# A nanobody at the surface of hypoxanthine phosphoribosyltransferase

The starting design is a 120-residue nanobody that sits mainly against loops of a bacterial hypoxanthine phosphoribosyltransferase.

Target sequence: MTGFDFATEVISAEDLASRVAELGAAISEDYRGRDPVFVVVLKGSFPFAADLVRHVDFPAEVDFMLLNRFGEGGRVGIAMDLSVPVFDRDVIIVEDVIDTGLTLKVLLRMMRDRGAASVATVALFDKIRRRIADVAIDYRGFEVGDEYLVGYGLDWKGLYRNLPSVWAFLDHDAFVHDPGILADALWG

Starting design: EVQLVESGGGLVQAGGSLRLSCAASGFTISDYVGTWYRQAPGKEREWVAAIKNESRIGYADSVKGRFTISRDNSKNTVYLQMNSLKPEDTAVYYCNVGLKTSSGLILHYWGQGTQVTVSS

Predicted complex (target, then binder):
């Protein structure tokens, strides 16, 4: 039994590991002989990025960026920027979920403006039905529905990032009233 | 031992000019990427300009047309000519040099920075 009235497991740890290995192999093949920089967009991407880059079988640089979203106006700021230059580098943006694509569009423009030689995107989850921006995802893990997802880096109120699998909310109001409801059921 | 020493910073009136230098020692490889960053008090470090060679140069929008990056391989030195300086250019300016190793890794070296202060 992999579920409760309020949440169900939708992607197992085994399926995550298998798909991430495939993505890493594809990137390894496409980028062999190049000097890519993985630009990991924190925080949700951290488990995905950690597993993904260890499937890349040549030297590659990994760097991190933390973004802020401002409530009014919906602007995106940088809380923590890259520590090394991307000028004349092949950049691979690592994201956990792409829904509207608006944040990704800003990132793509930013990397190009900084003089990156190329910019590609790997996203673990694609909510393609939510797409507004005209952006491409070069490496897609899973196409997913509109349900709220937690686990494998994805959170609700800072919780559940350390679940080894991905769970979907079936009863969103239950999590609004009791954010820890799934944690109590799993670790209780 | 690779060392980078920035120089040329100082106090200058708005509209003035400064020329920053980044002298590198401890390597003889002429194939590297030189980069300038800056960091104002209370702000994040900001990319300013980069040079690989005379045909591969980049500038941040905030400095285009005012700043010129160049390099002199015989002196292992990267320069940043800063013209038409504005108070918002006030920052510590850092040099970064990226060296590609034989294994394909890029090693990044940083100087300790040089202060540029532009008075209004």
């Amino acid at each position: 039994m992999t579920g409760f009235d309020f949440a169900t497991e939708v992607i197992s740890a085994e399926d995550l590991a298998s798909r991430v290995a495939e993505l890493g192999a594809a990137i390894s093949e496409d980028y062999r002989g190049r000097d890519p920089v993985f630009v990991v967009v924190l925080k949700g991407s951290f488990p995905f990025a950690a597993d993904l880059v260890r499937h890349v079988d040549f030297p590659a640089e990994v760097d991190f960026m933390l973004l802020n979203r401002f409530g009014e106006g919906g602007r995106v700021g940088i809380a923590m920027d890259l520590s090394v230059p991307v000028f004349d580098r092949d950049v691979i943006i690592v994201e956990d979920v792409i829904d509207t694509g608006l944040t990704l569009k800003v990132l793509l423009r930013m990397m190009r403006d900084r003089g990156a030689a190329s910019v590609a995107t790997v996203a673990l989850f694609d909510k393609i039905r939510r797409r507004i921006a005209d952006v491409a995802i070069d490496y897609r893990g899973f196409e997913v529905g509109d349900e709220y997802l937690v686990g494998y880096g994805l959170d609700w109120k800072g919780l559940y990032r350390n679940l080894p699998s991905v769970w979907a909310f079936l009863d969103h109001d239950a999590f609004v009233h009791d954010p820890g409801i799934l944690a109590d059921a799993l670790w209780g | 031992e690779v060392q980078l020493v920035e120089s040329g910073g100082g106090l200058v009136q708005a509209g003035g000019s400064l020329r920053l230098s980044c002298a590198a020692s401890g390597f003889t490889i002429s194939d590297y990427v030189g980069t300038w960053y800056r960091q104002a008090p209370g702000k994040e470090r900001e990319w300013v300009a980069a040079i690989k060679n005379e045909s591969r140069i980049g500038y941040a929008d905030s400095v285009k047309g005012r700043f010129t990056i160049s390099r002199d391989n015989s002196k292992n030195t990267v320069y940043l000519q800063m013209n038409s300086l504005k108070p918002e250019d006030t920052a510590v300016y850092y040099c970064n040099v990226g060296l590609k190793t034989s294994s394909g890794l890029i090693l990044h070296y940083w100087g300790q920075g040089t202060q540029v202060t532009v008075s209004s």

Numbering runs sequentially along each chain and follows no antibody scheme. All structures and outcomes here are computed rather than measured, and real binding may differ.

Binder T35, Y37, N96 and H108 gather around target P85, while binder V33, A50 and R56 lie against target F87. Binder K52 and R56 form salt bridges with target D88. In the binder's CDR3, K100 pairs with target D35, L105 rests on target P59, and I106 meets target R89.

## Around target P85 and F87

Suppose the budget covers only variants that improve binding. Does S30D with G98S qualify? It does: predicted binding rises greatly over the start. Binder position 30 in CDR1 makes no lasting contact either way, and S98 in CDR3 only grazes target P85. Binder I106 gains contact with target D35, while binder H108 trades target P85 for E61. Serine may steady CDR3, though neither edit can be credited alone. Both enter the running best.

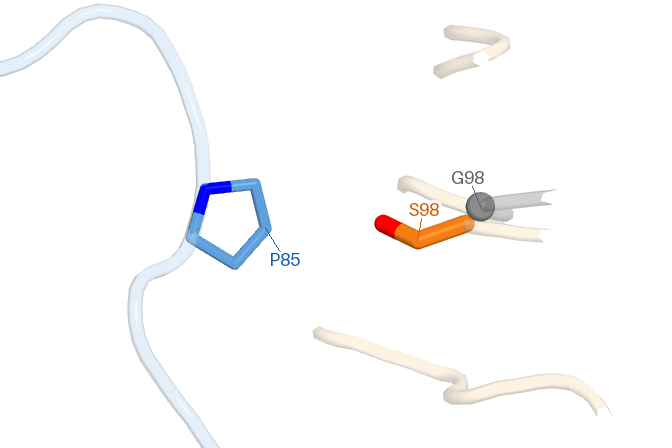
G98S near target P85, with the old side chain gray, the new one orange and target residues blue. Only one of the repeated predictions is pictured each time, with dashes for its possible hydrogen bonds; a bond that most other predictions lack is treated as absent in the text.

Does binding survive A50M with G104D intact? No, it is predicted to weaken sharply. Binder A50 in CDR2 lies against target F87, and binder G104 in CDR3 brushes target D35. The variant cannot be placed reliably, so crowding by methionine and repulsion between aspartates are only possibilities.

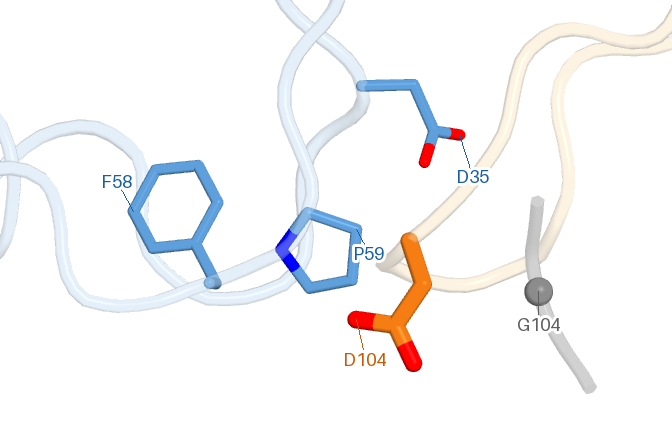
G104D, laid onto the earlier design's pose, with target D35, F58 and P59.

Would the binder hold on more firmly with A50V and I51E? No, its predicted hold is far weaker. These CDR2 edits add a branch against target F87 and a charge where binder I51 skims that ring. Either might disturb a nonpolar patch, but no dependable pose shows which.

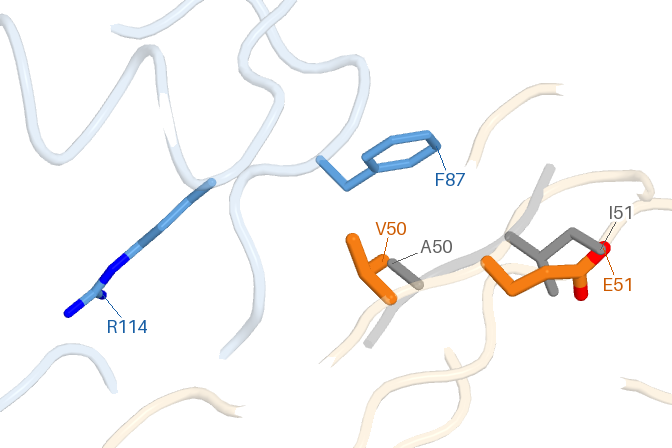
A50V and I51E with target F87 and R114.

How do R56T and I106F affect the thermodynamic favorability of binding? It is predicted to go down. Binder T56 in CDR2 still touches target F87 but loses the arginine's salt bridge to target D88. Binder F106 meets target D35 and R89, as isoleucine does. The lost charge pair is a plausible cause.

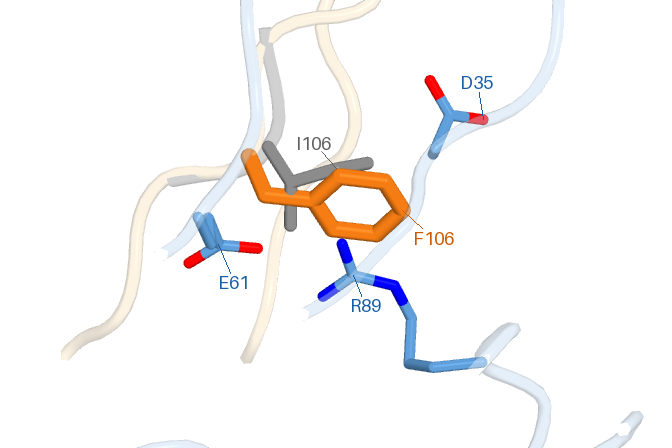
I106F with target D35, E61 and R89.

Do T35L and S103G compromise recognition of the target? No, predicted recognition improves. Binder L35 in CDR1 keeps the contact with target P85, and its nonpolar side chain may suit the proline ring better than threonine does. Binder position 103 in CDR3 has no stable contact before or after. Binder H108 shifts from target V84 to P85, while binder N96 eases off P85. Both edits join the running best.

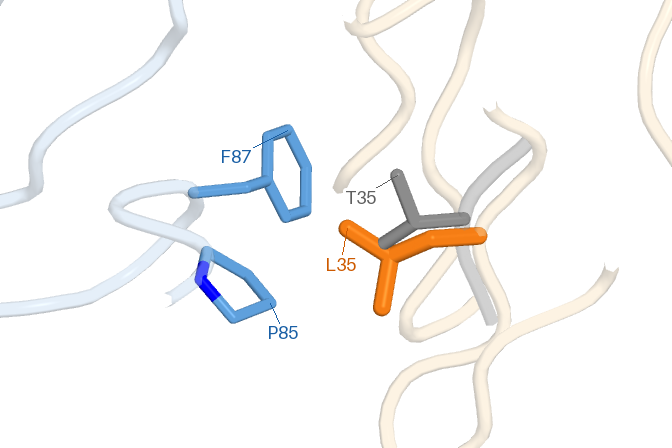
T35L with target P85 and F87.

## CDR3 and the patch at target D35

Do S98F and L105S leave affinity intact? No, predicted affinity drops steeply. A large ring replaces the binder's small serine beside target P85, and the leucine resting on target P59 becomes small and polar. Crowding and lost nonpolar contact are reasonable guesses, but the binding geometry is unresolved.

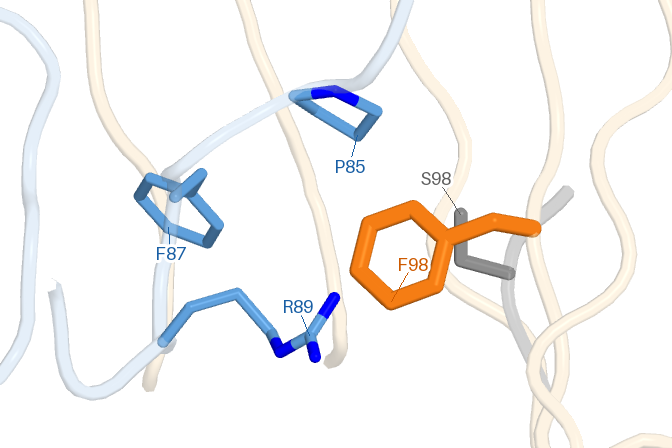
S98F with target P85, F87 and R89.

Does I29T with I106T qualify as an improvement? It does: computed binding goes up. Binder I106 simply leans on target D35 and R89. Threonine keeps the R89 contact and hydrogen-bonds to D35 through both side chain and backbone, and binder H108 regains target V84. Binder position 29 in CDR1 has no persistent contact either way, so the new bonds are an attractive but untested explanation. Both edits are carried forward.

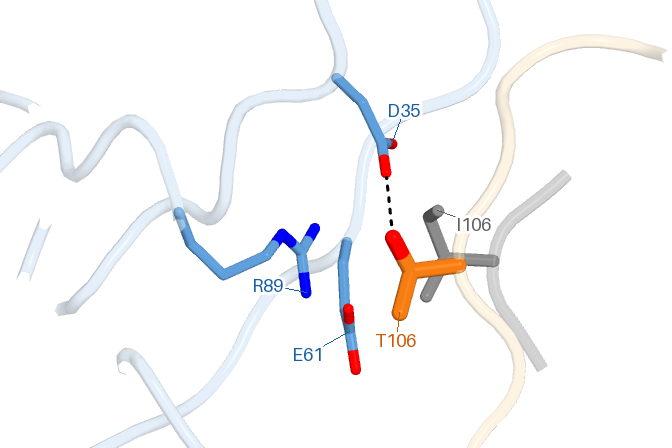
I106T with target D35, E61 and R89.

Does binding come through G104H and T106Y intact? No, it is expected to weaken. Binder H104 gains a hydrogen bond to target D35, but binder Y106 loses the threonine's bonds and merely lies against target D35 and R89. Binder Y37 also loses target P85. The histidine's bond apparently cannot make up the difference.

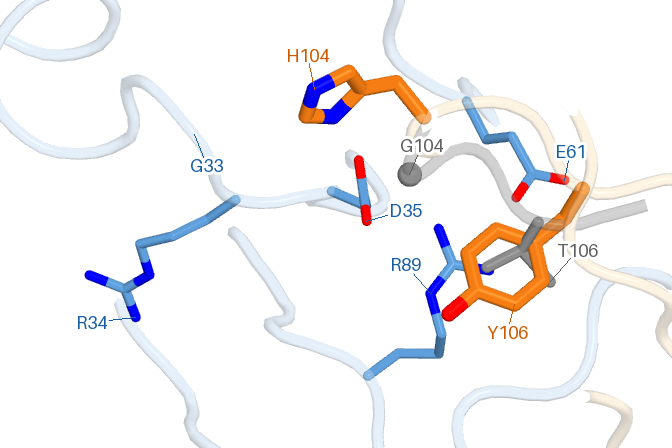
T106Y and G104H with target R34, D35, E61 and R89.

Would Y59R and T106V give a firmer hold? No, the modelled hold is looser. Binder position 59 in CDR2 loses its faint touch on target D113. Valine is shaped like threonine and still meets target D35 and R89, but the hydrogen bonds disappear, as does binder K100's salt bridge to D35. This suggests that the hydroxyl matters beyond shape.

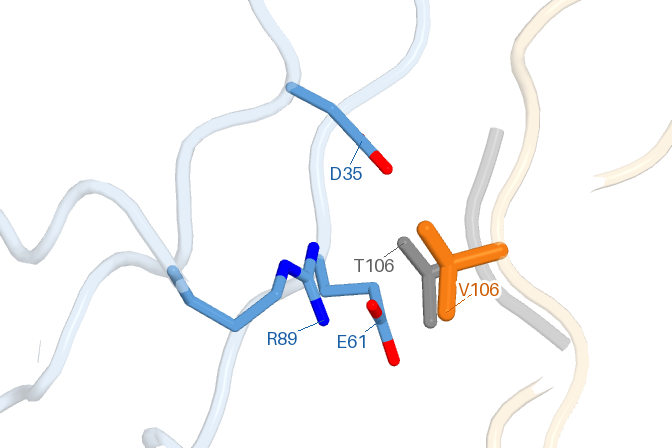
T106V with target D35, E61 and R89.

## CDR2 and the target loop from P85 to D88

What do V33W and R56H do to the favorability of binding? It is predicted to fall a long way. Binder V33 in CDR1 sits against target F87, where tryptophan may not fit. Histidine is shorter than arginine and mostly uncharged, so it is probably a poorer partner for target D88. No trustworthy pose is available to check either idea.

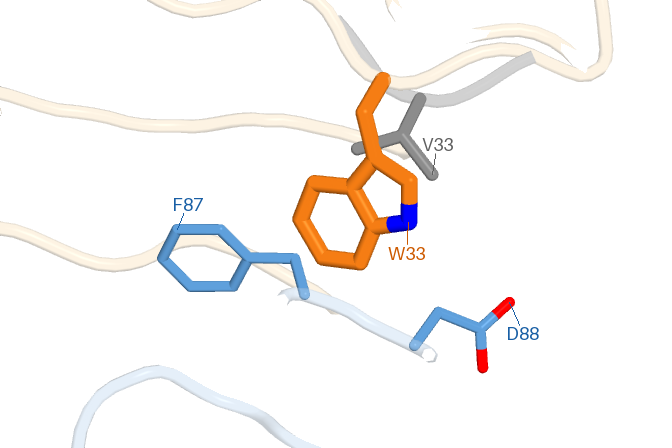
V33W with target F87 and D88.

Do R56I and S98T compromise recognition? Yes, predicted recognition suffers. Binder I56 rests on target F87 instead of pairing with target D88, while binder T98 grazes target P85 much as serine does. As with R56T, touching the ring seems a poor substitute for the salt bridge.

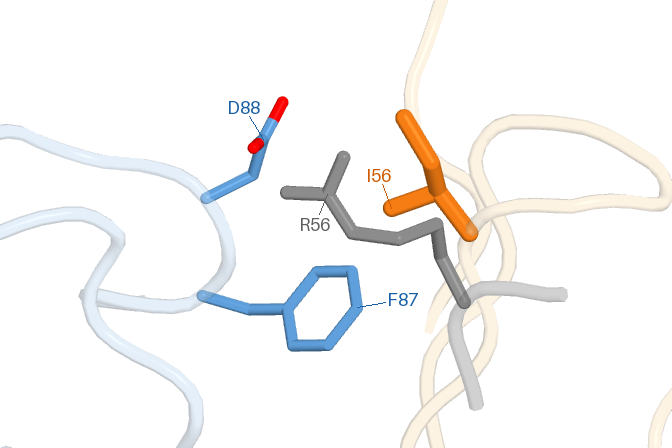
R56I with target F87 and D88.

Is affinity intact after K52Y and N96Y? No, computed affinity drops sharply. Binder Y52 gives up the salt bridge to target D88 and only skims target F87. Binder Y96 in CDR3 meets target P85 more fully than asparagine does, but binder Y37 and H108 both lose that proline. The new ring may displace its neighbors.

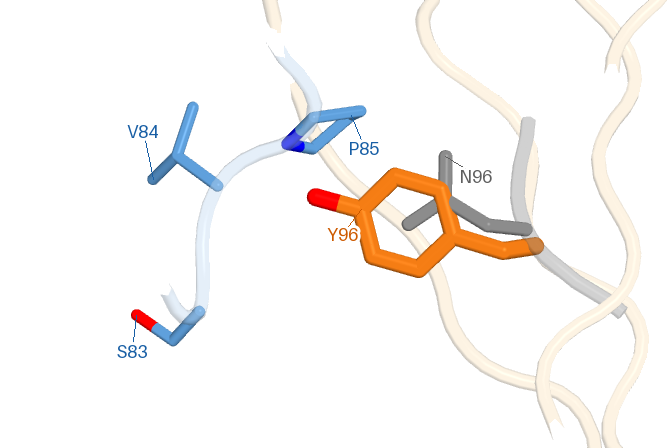
N96Y with target S83, V84 and P85.

Does G58T with S98H earn a place in a budget for better binders? It does not: predicted binding falls greatly. Binder T58 in CDR2 makes fuller contact with target F87, binder H98 brushes target P85 and F87, and binder H108 loses target V84. These contacts do not readily explain so large a loss.

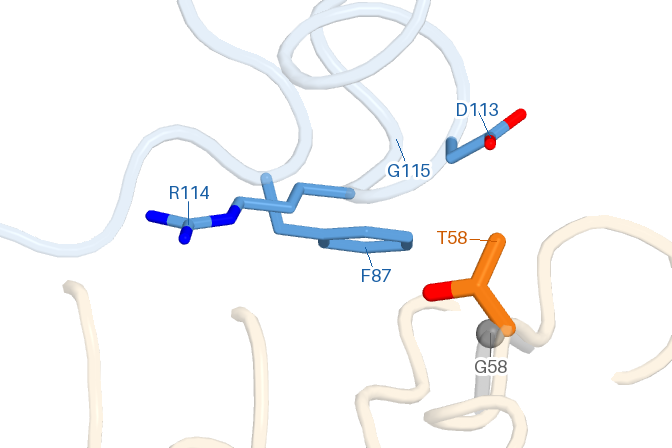
G58T with target F87, D113, R114 and G115.

## Target D35, P59 and E61

Does binding withstand V33A with T106L? No, it is predicted to weaken greatly. Binder A33 still reaches target F87, with less nonpolar surface to offer. Binder L106 keeps target R89 but loses the hydrogen bonds to target D35. Both changes may contribute.

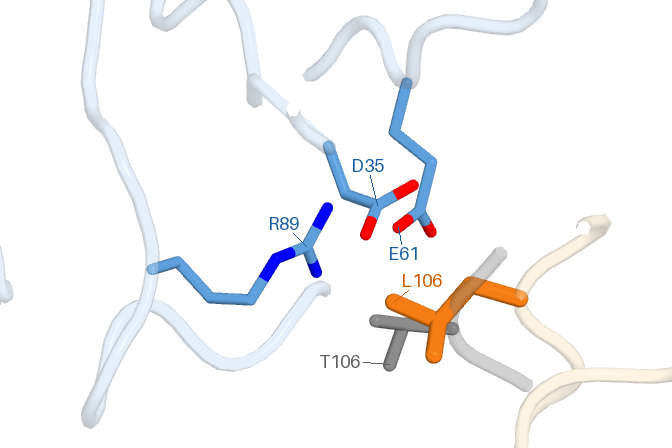
T106L with target D35, E61 and R89.

Would the binder grip more firmly with A50S and L105F? No, less firmly, according to the prediction. Binder S50 stays against target F87 but brings a hydroxyl to a nonpolar ring. Binder F105 leaves target P59 and only brushes target D35. Each edit plausibly spoils a nonpolar match.

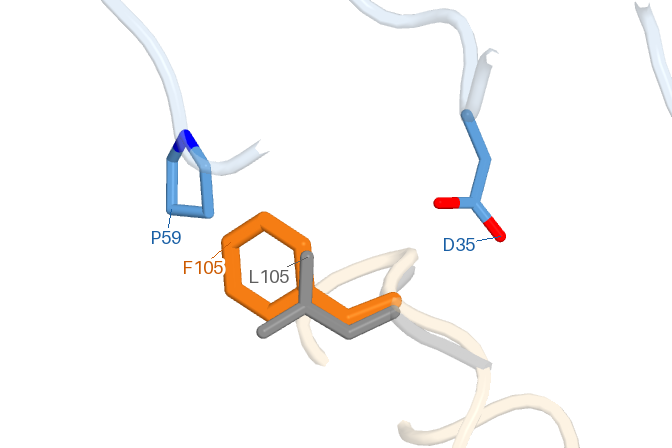
L105F with target D35 and P59.

How does the favorability of binding respond to L35Y and H108N? It is predicted to drop steeply. Tyrosine may be too large for the spot binder L35 fills beside target P85. Binder H108 hydrogen-bonds to target E61 and also lies against V84 and P85, a span asparagine may not cover. The variant's placement is too uncertain to confirm either inference.

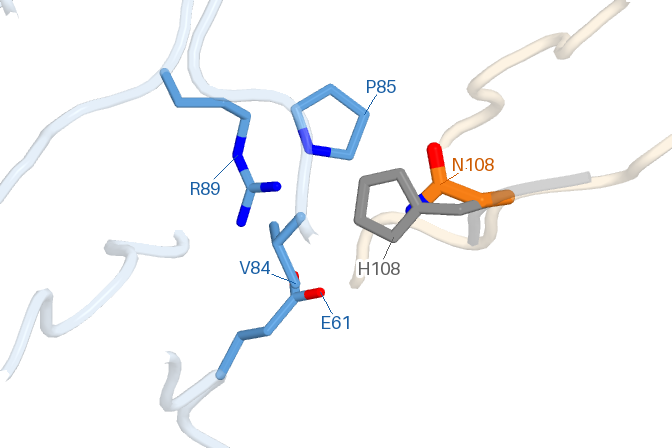
H108N with target E61, V84, P85 and R89.

## The whole interface

The overall best design carries I29T, S30D, T35L, G98S, S103G and I106T. It is predicted to bind far better than the start, with moderate confidence in the modelled interface.

Final design: EVQLVESGGGLVQAGGSLRLSCAASGFTTDDYVGLWYRQAPGKEREWVAAIKNESRIGYADSVKGRFTISRDNSKNTVYLQMNSLKPEDTAVYYCNVSLKTSGGLTLHYWGQGTQVTVSS

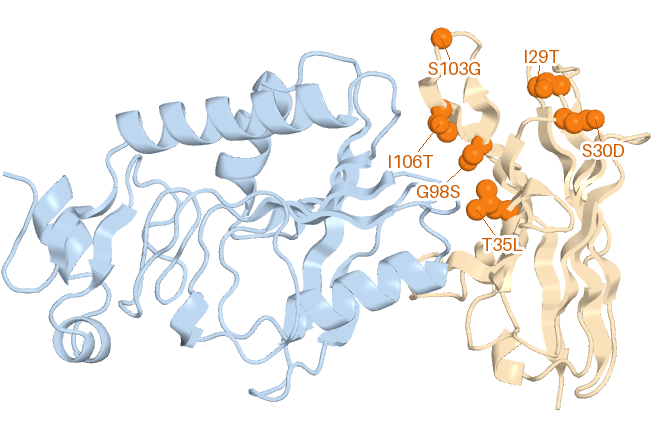
The final complex, with the target pale blue, the binder pale orange and side chains that differ from the start as orange spheres.

Because edits come in pairs, preferences at single positions are inferences. The predictions favor modest nonpolar side chains against the target's rings: binder V33 and A50 on target F87, binder L35 on target P85, and binder L105 on target P59. The binder's framework residues Y37 and W47, never varied, add contacts with target P85 and R114.

At the target's acidic residues, the predictions favor positive charges and hydrogen-bond donors: binder K52 and R56 for D88, binder K100 and T106 for D35, and binder H108 for E61. They argue against removing the charge at binder 52 or 56, replacing binder T106 with a nonpolar or aromatic residue, and enlarging binder A50, G58, S98 or G104.